Biochemist: The target is bacterial SsrA-binding protein: MIEEGTVIAKNKKAAYQYFLEDKWIAGIQLTGTEIKSIRNHKARITEAYCNFIKGELHVLNMYIEPYSHGGYANHEPTRVRKLLLTANELGKIKRKLRDVGNTCIPLTLFISKSGFAKLEIALATGKKLQDKREDLKKKEAKRQIDRSRSDRYE

The starting design is a 64-residue minibinder: EPPMAKAGEPKNEEQEELARLFQLLLVKYQASNDVLTKAMRLADEDISEALEFIKKYIAEVEAQ

The predicted pose of the binder on its target:
């Protein structure tokens, strides 16, 4: 389903590195200079990950460039930022993250139609070498099917 | 179905008020993550409902 918001950044490597499971849309506690930089597409999430701190979920290593007109009240580019999720959602994520092999990573940073910056996050399990081979076989098989249909998207 | 007056209103004005009130929740009133999340989720459906929620929350806190 297409979001009505504006996409700012994506983690393009996520599907290559992880099996992606459950996804959530989280708000982000931002400063005024941070939201302005995000609206200018000056943010990166490729090194970012999510973890619990004092019972709340946070995003770490999310880089937001200092705002060019921010002055001395500008933000620290990689400060730890709290994510906004319901208590029910937080409980589900916390339970899933108890498994050692699970992690939570951001996939997409976007601006919603209401003007808030939001982060699509996913429960992710690291891929082993043999699991990556299976994914490559699935892509190869899918490509062969698509070639056989040739006119699927004319 | 009732008139769509809320759907026809300028979004920039409501969005600006929403951003201001949300910042008050965050900074001045130090609202919990759950309150902030509810306000943000209401805004996804109807900005006016989110504004009403925030104003009610602030009024209740101020009455303490």
């Amino acid at each position: 389903m297409i979001e009505e918001g504006t996409v700012i950044a994506k983690n393009k490597k996520a599907a290559y590195q992880y099996f992606l499971e459950d996804k959530w849309i989280a708000g982000i506690q931002l400063t005024g200079t941070e939201i302005k930089s995000i609206r200018n597409h000056k943010a990166r999430i490729t090194e970012a990950y999510c973890n619990f701190i004092k019972g709340e979920l946070h995003v770490l290593n999310m880089y937001i460039e200092p705002y060019s007109h921010g002055g001395y009240a500008n933000h620290e580019p990689t400060r730890v930022r709290k994510l906004l999720l319901t208590a029910n959602e937080l409980g589900k994520i916390k339970r899933k993250l108890r498994d050692v092999g699970n992690t939570c990573i951001p996939l997409t940073l976007f601006i919603s139609k209401s003007g808030f910056a939001k982060l699509e996050i996913a429960l992710a399990t690291g891929k082993k070498l043999q699991d990556k081979r299976e994914d490559l076989k699935k892509k190869e098989a899918k490509r062969q099917i698509d070639r056989s249909r040739s006119d699927r998207y004319e | 179905e009732p008139p769509m007056a809320k759907a026809g209103e300028p979004k920039n004005e409501e969005q600006e008020e929403l951003a201001r009130l949300f910042q008050l929740l965050l900074v001045k009133y130090q609202a919990s993550n759950d309150v902030l999340t509810k306000a943000m989720r209401l805004a996804d459906e109807d900005i006016s409902e989110a504004l009403e929620f925030i104003k009610k929350y602030i009024a209740e806190v101020e009455a303490q």

How does it sit?

Structural biologist: All structures and binding outcomes here are computed, not measured. From binder helix 1, Leu18 and Phe22 rest on target Phe116. From helix 2, Asn33, Leu36, Thr37 and Met40 cover target Leu84. Binder Arg41 and Asp44 form salt bridges with target Glu89 and Lys118, respectively.

Biochemist: Round one makes the binder substitutions Q15G and A43L. What happens?

Structural biologist: They are predicted to weaken binding sharply, leaving no reliable pose. Glycine removes binder Gln15's hydrogen bond to the target's Lys113 backbone and may loosen helix 1. Leucine could crowd target Ser114 and Phe116, which binder Ala43 only grazes.

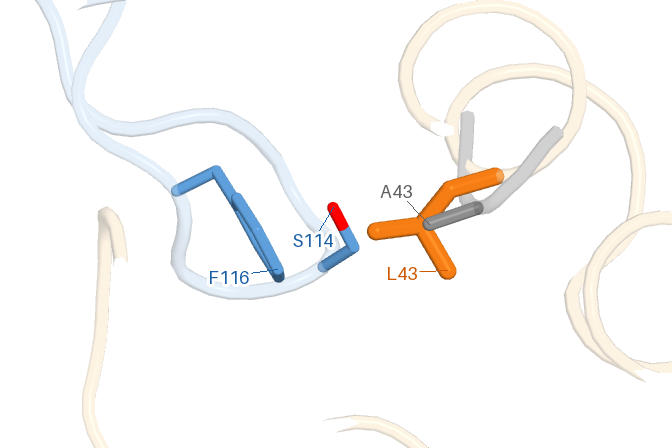
A43L beside target Ser114 and Phe116, with the old side chain gray, the new one orange and target residues blue. Each close-up shows one of several predicted models, with close polar atoms joined by dashes; only those that persist from model to model count as bonds in the text.

Biochemist: What about F22Y with D44E?

Structural biologist: This pair is predicted to weaken binding. Binder Tyr22 keeps target Phe116 but loses Leu84, perhaps because its hydroxyl suits that greasy surface poorly. The longer binder Glu44 retains the salt bridge to target Lys118 and reaches Met1.

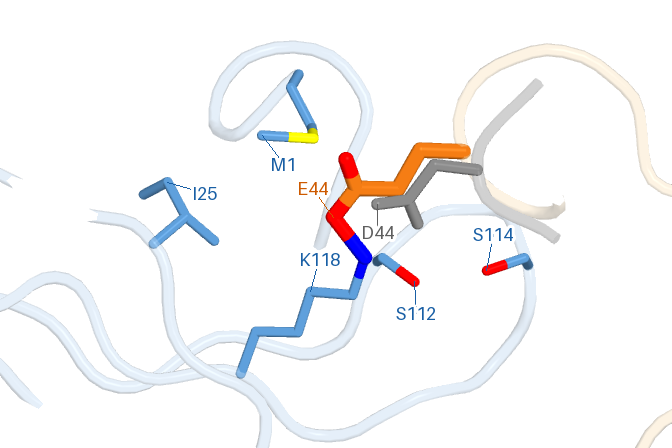
D44E with target Met1, Ser112, Ser114 and Lys118.

Biochemist: And Q15M, L18E and D34E?

Structural biologist: Binding is predicted to weaken greatly, and the binder cannot be placed with confidence. Methionine cannot make binder Gln15's side-chain hydrogen bond, a charge replaces the leucine against target Phe116, and the acid bonded to target Ala87's backbone grows longer. Any of these could contribute.

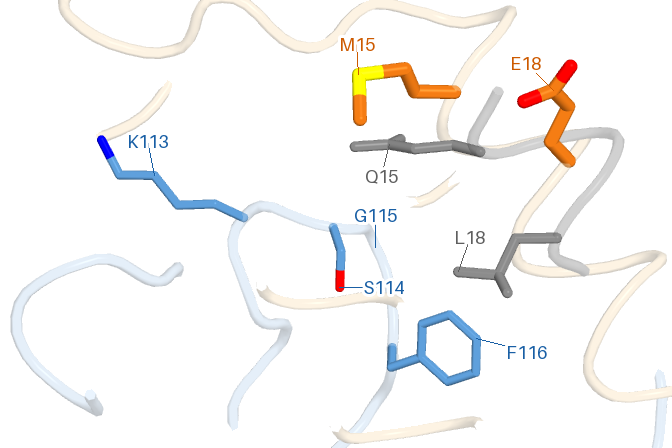
Q15M and L18E near target Lys113, Ser114 and Phe116.

Biochemist: Next come Q23Y, L36I and M40F.

Structural biologist: They are predicted to weaken binding. Binder Tyr23 finds no lasting partner, and Ile36 largely loses the leucine's contact with target Leu84. Binder Phe40 touches the same residues as methionine, but the pose shifts, possibly to accommodate the rigid ring.

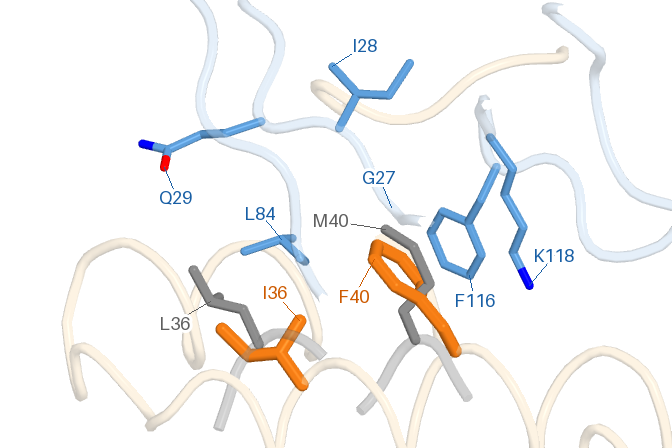
M40F and L36I with target Gly27, Leu84, Phe116 and Lys118.

Biochemist: How do L26R and D34S fare?

Structural biologist: They are predicted to strengthen binding, and this becomes the parent sequence. Binder Arg26 still lies against target Gln29 and adds a hydrogen bond to the Leu30 backbone. That may outweigh binder Ser34 giving up the aspartate's bond to target Ala87.

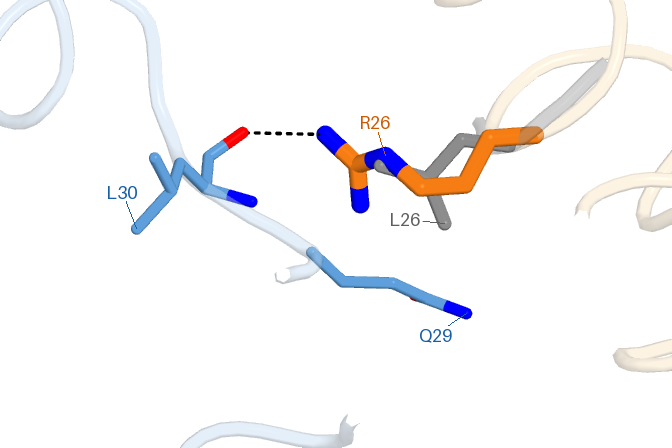
L26R with target Gln29 and Leu30.

Biochemist: Then M4Y, K6Y and R26L, which restores the leucine?

Structural biologist: The trio is predicted to strengthen binding and is carried forward. Binder Met4 and Lys6, in the N-terminal loop, had no stable contacts. Now Tyr4 lies on target Thr31, Gly32 and Ile35, with a backbone hydrogen bond to Leu30. Binder Tyr6 covers target Ser114, Gly115 and Phe116 and bonds to the Ser114 backbone.

Binder Ala5 and Ala7 also gain backbone hydrogen bonds, to target Ala117 and Arg39 respectively. The broad rings plausibly anchor the whole loop, more than repaying the loss of binder Arg26's bond.

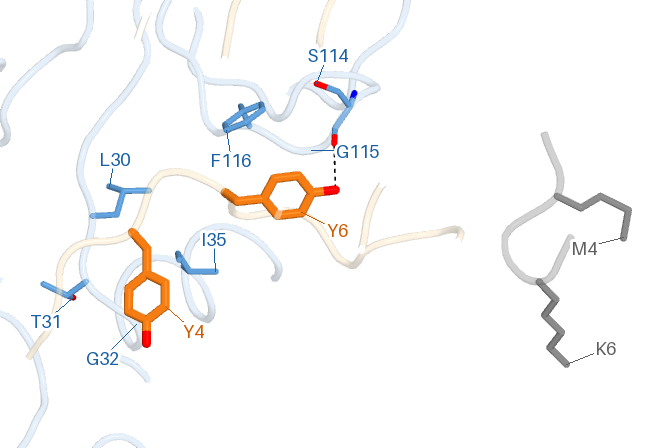
M4Y and K6Y with target Thr31, Ile35, Ser114 and Phe116, the old binder laid onto the new pose.

Biochemist: What do Y4W and A7Y do?

Structural biologist: They are predicted to weaken binding substantially. Binder Trp4 leaves target Gly32 and Ile35 for Gln29 and Arg79. Binder Ala7 fitted against target Ile35, Ile111 and Ala117; tyrosine loses these contacts and both backbone hydrogen bonds. The extra bulk seems to displace the loop, since binder Ala5 switches its bond from target Ala117 to Leu30.

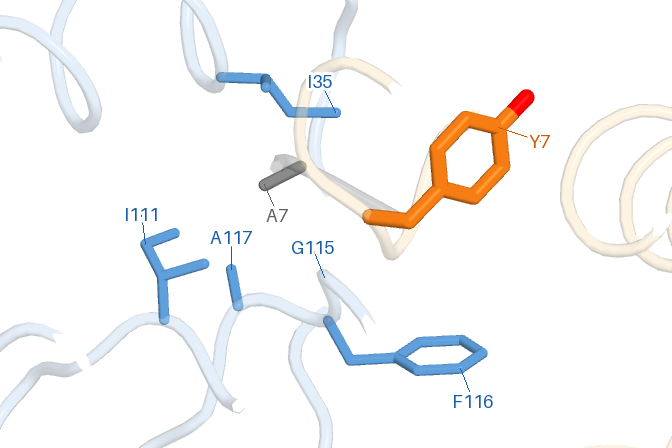
A7Y with target Ile35, Ile111, Phe116 and Ala117.

Biochemist: Now Y6H, L36W and T37R?

Structural biologist: These are predicted to weaken binding severely, with no trustworthy pose to inspect. Binder Leu36 and Thr37 sit against the target's Leu84 to Thr86 stretch, where much larger side chains may not fit. Histidine also shrinks the ring at binder position 6.

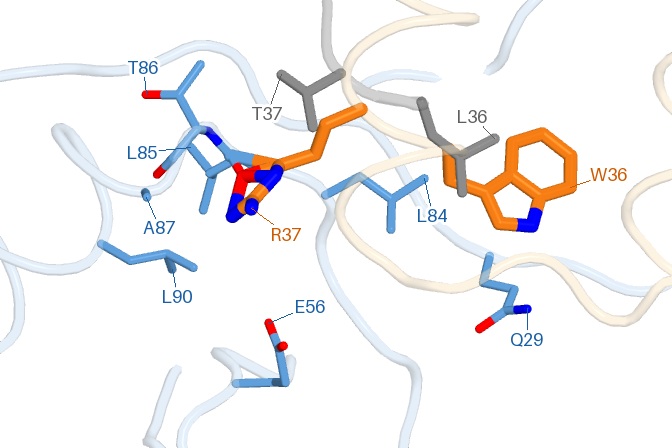
T37R and L36W near target Leu84, Leu85 and Thr86.

Biochemist: What about Y4Q and Y6M?

Structural biologist: Binding is predicted to weaken. Binder Gln4 keeps its backbone bond and target Ile35 but loses Thr31 and Gly32. Binder Met6 stays on target Gly115 and Phe116 but loses Ser114. Flexible chains apparently cover these surfaces less well than rings.

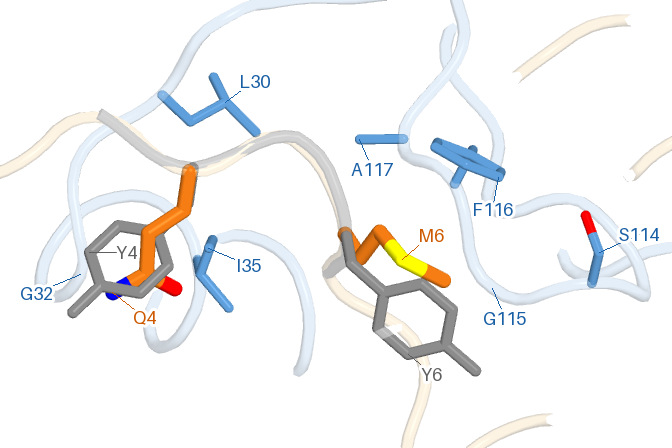
Y4Q and Y6M with target Gly32, Ile35, Ser114 and Phe116.

Biochemist: And A7S with F22Y?

Structural biologist: Together they are predicted to weaken binding markedly. Binder Ser7 gains a hydrogen bond to target Ala117's backbone but loses packing against Ile111 and Ala117, so a hydroxyl may be a poor trade in this nonpolar niche. Binder Tyr22 still meets target Phe116, while binder Glu9 loses its salt bridge to target Arg39.

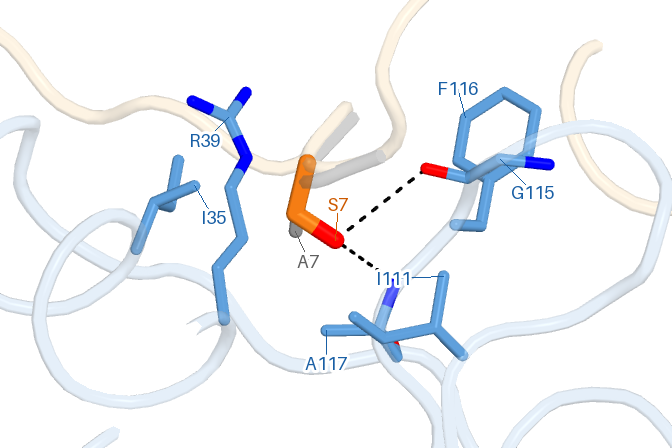
A7S with target Ile35, Arg39, Ile111 and Ala117.

Biochemist: Suppose the substitutions are A7V and F22D.

Structural biologist: They are predicted to weaken binding considerably. Binder Val7 loses alanine's packing and backbone bonds, suggesting that even a small branch is too much. Binder Asp22, short and charged, scarcely reaches target Phe116.

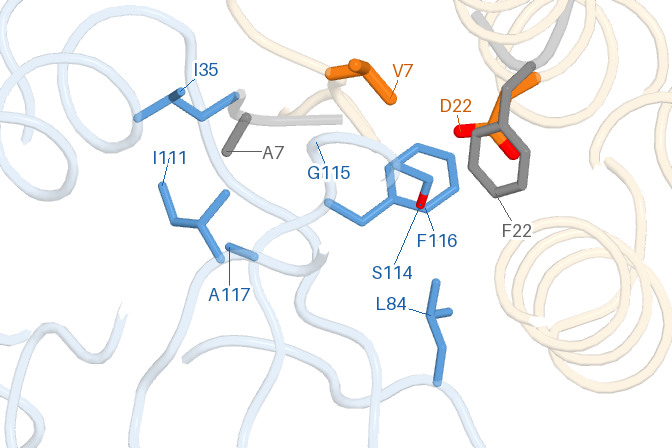
A7V and F22D with target Ile35, Ile111, Phe116 and Ala117.

Biochemist: How about P2R, F22N and L26D?

Structural biologist: That combination is predicted to weaken binding a great deal. Binder Arg2 loses proline's faint contacts, and Asn22 offers target Phe116 a small amide instead of a ring. Binder Asp26 gains a hydrogen bond to target Gln29, but binder Tyr4 slips off target Thr31 and Gly32. Lost packing probably outweighs the new bond.

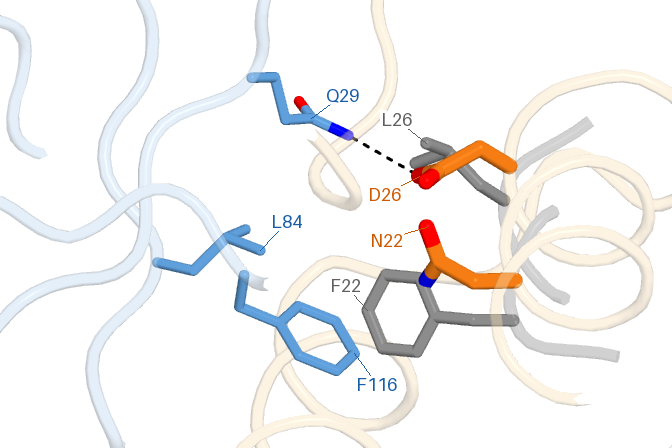
F22N and L26D with target Gln29, Leu84 and Phe116.

Biochemist: What follows from E9A and L18V?

Structural biologist: They are predicted to weaken binding. Binder Ala9 cannot form glutamate's salt bridge with target Arg39, and binder Val18, shorter than leucine, only brushes target Phe116. Either loss could account for it.

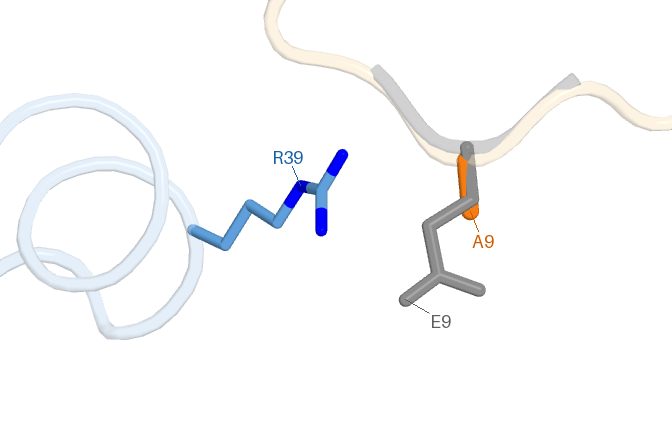
E9A beside target Arg39.

Biochemist: And F22Y with R41Y?

Structural biologist: Binding is predicted to weaken steeply. Binder Tyr41 keeps the bond to target Ile25's backbone and adds contact with Thr86, but a neutral hydrogen bond replaces the salt bridge to Glu89. Binder Tyr22 stays on target Phe116. Still, all three pairs containing F22Y fare poorly, so the lost charge may be only part of the cause.

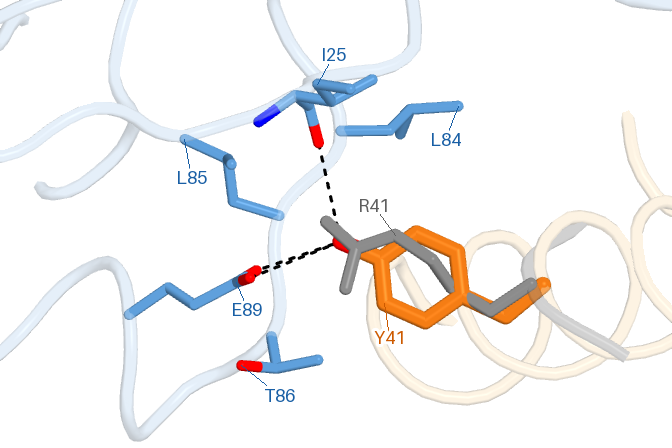
R41Y with target Ile25, Thr86 and Glu89.

Biochemist: What about G8A and F22I?

Structural biologist: These are predicted to weaken binding heavily. Binder Ala8 keeps glycine's backbone bonds to target Arg39 and Gly115, and binder Ile22 still touches target Phe116. Binder Leu36 loses target Leu84 and binder Met40 loses target Gly27, but the contacts do not readily explain so large a change.

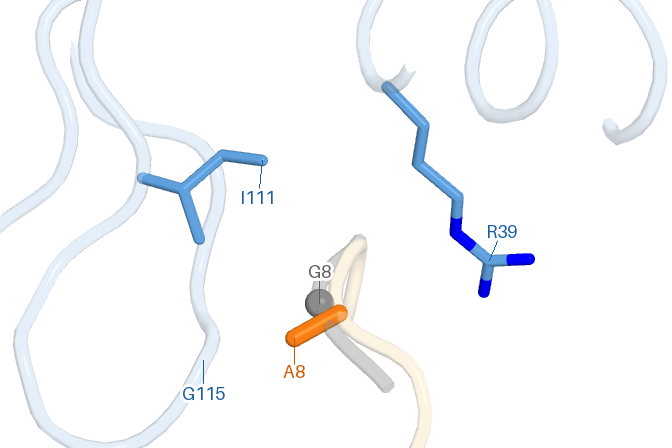
G8A with target Arg39, Ile111 and Gly115.

Biochemist: Then P3L and S34D?

Structural biologist: They are predicted to strengthen binding, giving a new parent sequence. Where proline made only glancing contact, binder Leu3 settles against target Gln29 and Thr31, probably through its longer reach. Binder Asp34 regains the bond to target Ala87's backbone and touches Thr86. Binder Asp44 also adds bonds to target Ser112 and Ser114. Neither substitution can be credited alone.

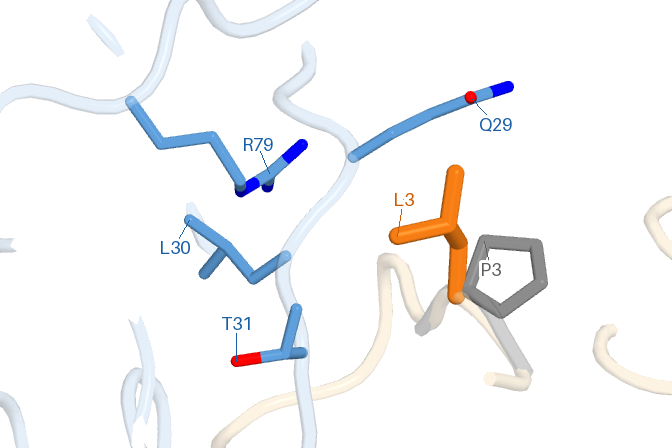
P3L with target Gln29, Leu30 and Thr31.

Biochemist: How do Y6H and D34E compare?

Structural biologist: They are predicted to weaken binding sharply, although binder His6 and Glu34 keep their predecessors' partners. Elsewhere, binder Leu3 loses target Gln29 and binder Met40 loses target Leu84, while other contacts form. The size of the drop remains unexplained.

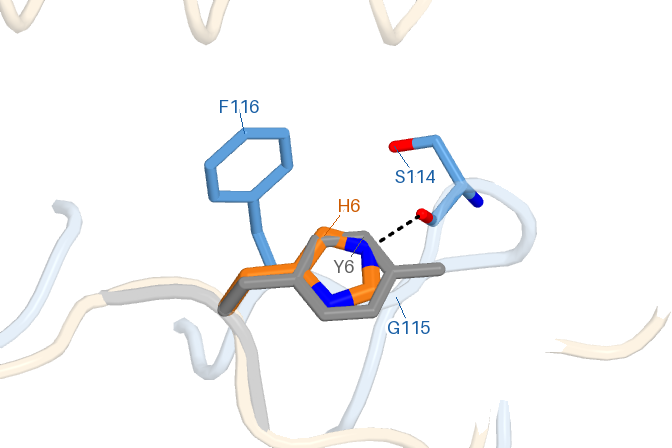
Y6H with target Ser114, Gly115 and Phe116.

Biochemist: And L3V, Y4R and E9D?

Structural biologist: Binding is predicted to weaken. Binder Val3 trades target Thr31 for Leu30, and binder Arg4 loses the ring's contacts with target Thr31 and Gly32. Binder Asp9 keeps its charge but loses the salt bridge to target Arg39, presumably because it is too short.

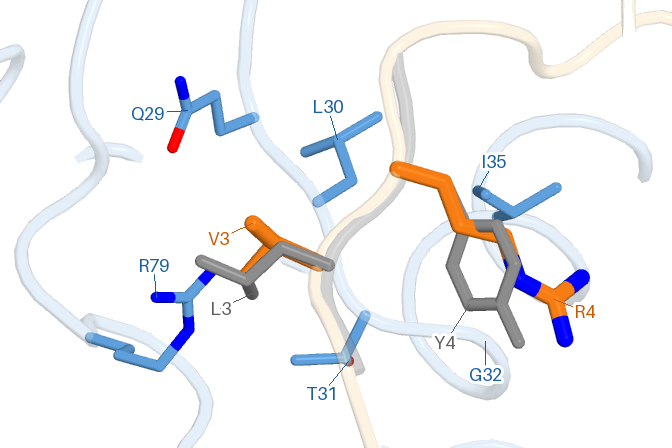
Y4R and L3V with target Gln29, Thr31, Gly32 and Ile35.

Biochemist: What about Y4E with Y6M?

Structural biologist: The pair is predicted to weaken binding. Binder Glu4 loses target Thr31 and Gly32, and binder Met6 again loses target Ser114. Binder Gly8's backbone bond to target Arg39 also disappears, consistent with the tyrosines holding the loop in place.

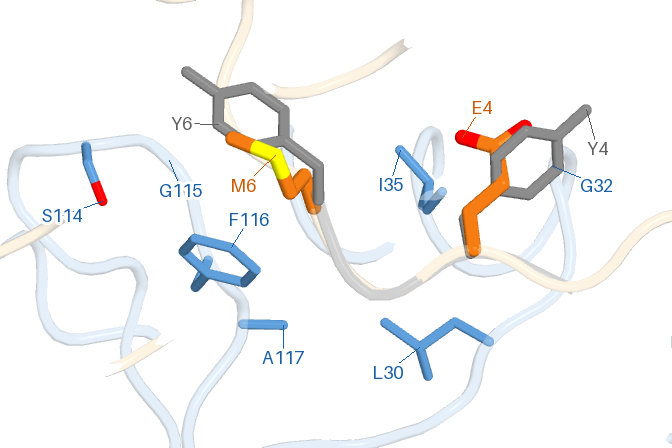
Y4E and Y6M with target Gly32, Ile35, Ser114 and Phe116.

Biochemist: Which design comes out best overall?

Structural biologist: The parent sequence from the P3L and S34D round: EPLYAYAGEPKNEEQEELARLFQLLLVKYQASNDVLTKAMRLADEDISEALEFIKKYIAEVEAQ

Its net substitutions are P3L, M4Y and K6Y. It is predicted to bind far more strongly than the starting design, with a confidently modelled interface.

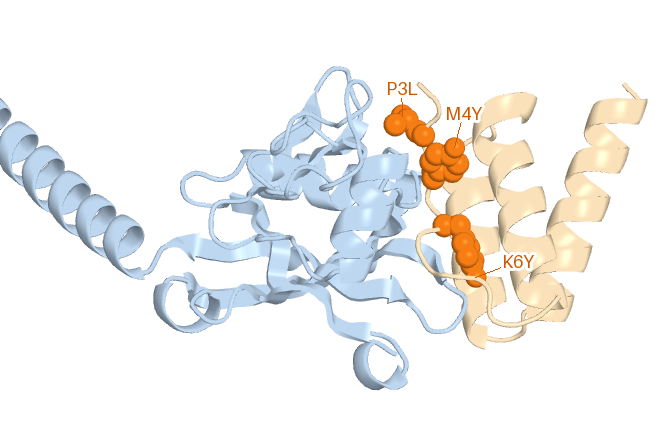
The whole final complex, target pale blue and binder pale orange, with side chains that differ from the start as orange spheres.

Biochemist: So what does this target want from a binder?

Structural biologist: The predictions favor a loop lying along the target beside the two contacting helices, though every round changes several residues, so individual preferences are inferences. In the binder's loop, they favor leucine at 3 and tyrosines at 4 and 6, covering the target around Thr31 and Ser114. Small Ala7 and Gly8 sit where the backbone bonds to the target, and Glu9 has the length to reach target Arg39.

On the binder's helices, they favor nonpolar Leu18, Phe22, Leu36 and Met40 over target Phe116 and Leu84, with compact Thr37 alongside. Around that patch, binder Gln15 and Asp34 bond to the target's backbone, while binder Arg41 and Asp44 pair with target Glu89 and Lys118.

They disfavor bulk or a hydroxyl at binder position 7, replacing either tyrosine, putting polar groups at 18 or 22, crowding the face of helix 2, and giving up salt bridges. An extra hydrogen bond seldom appears to compensate for lost packing.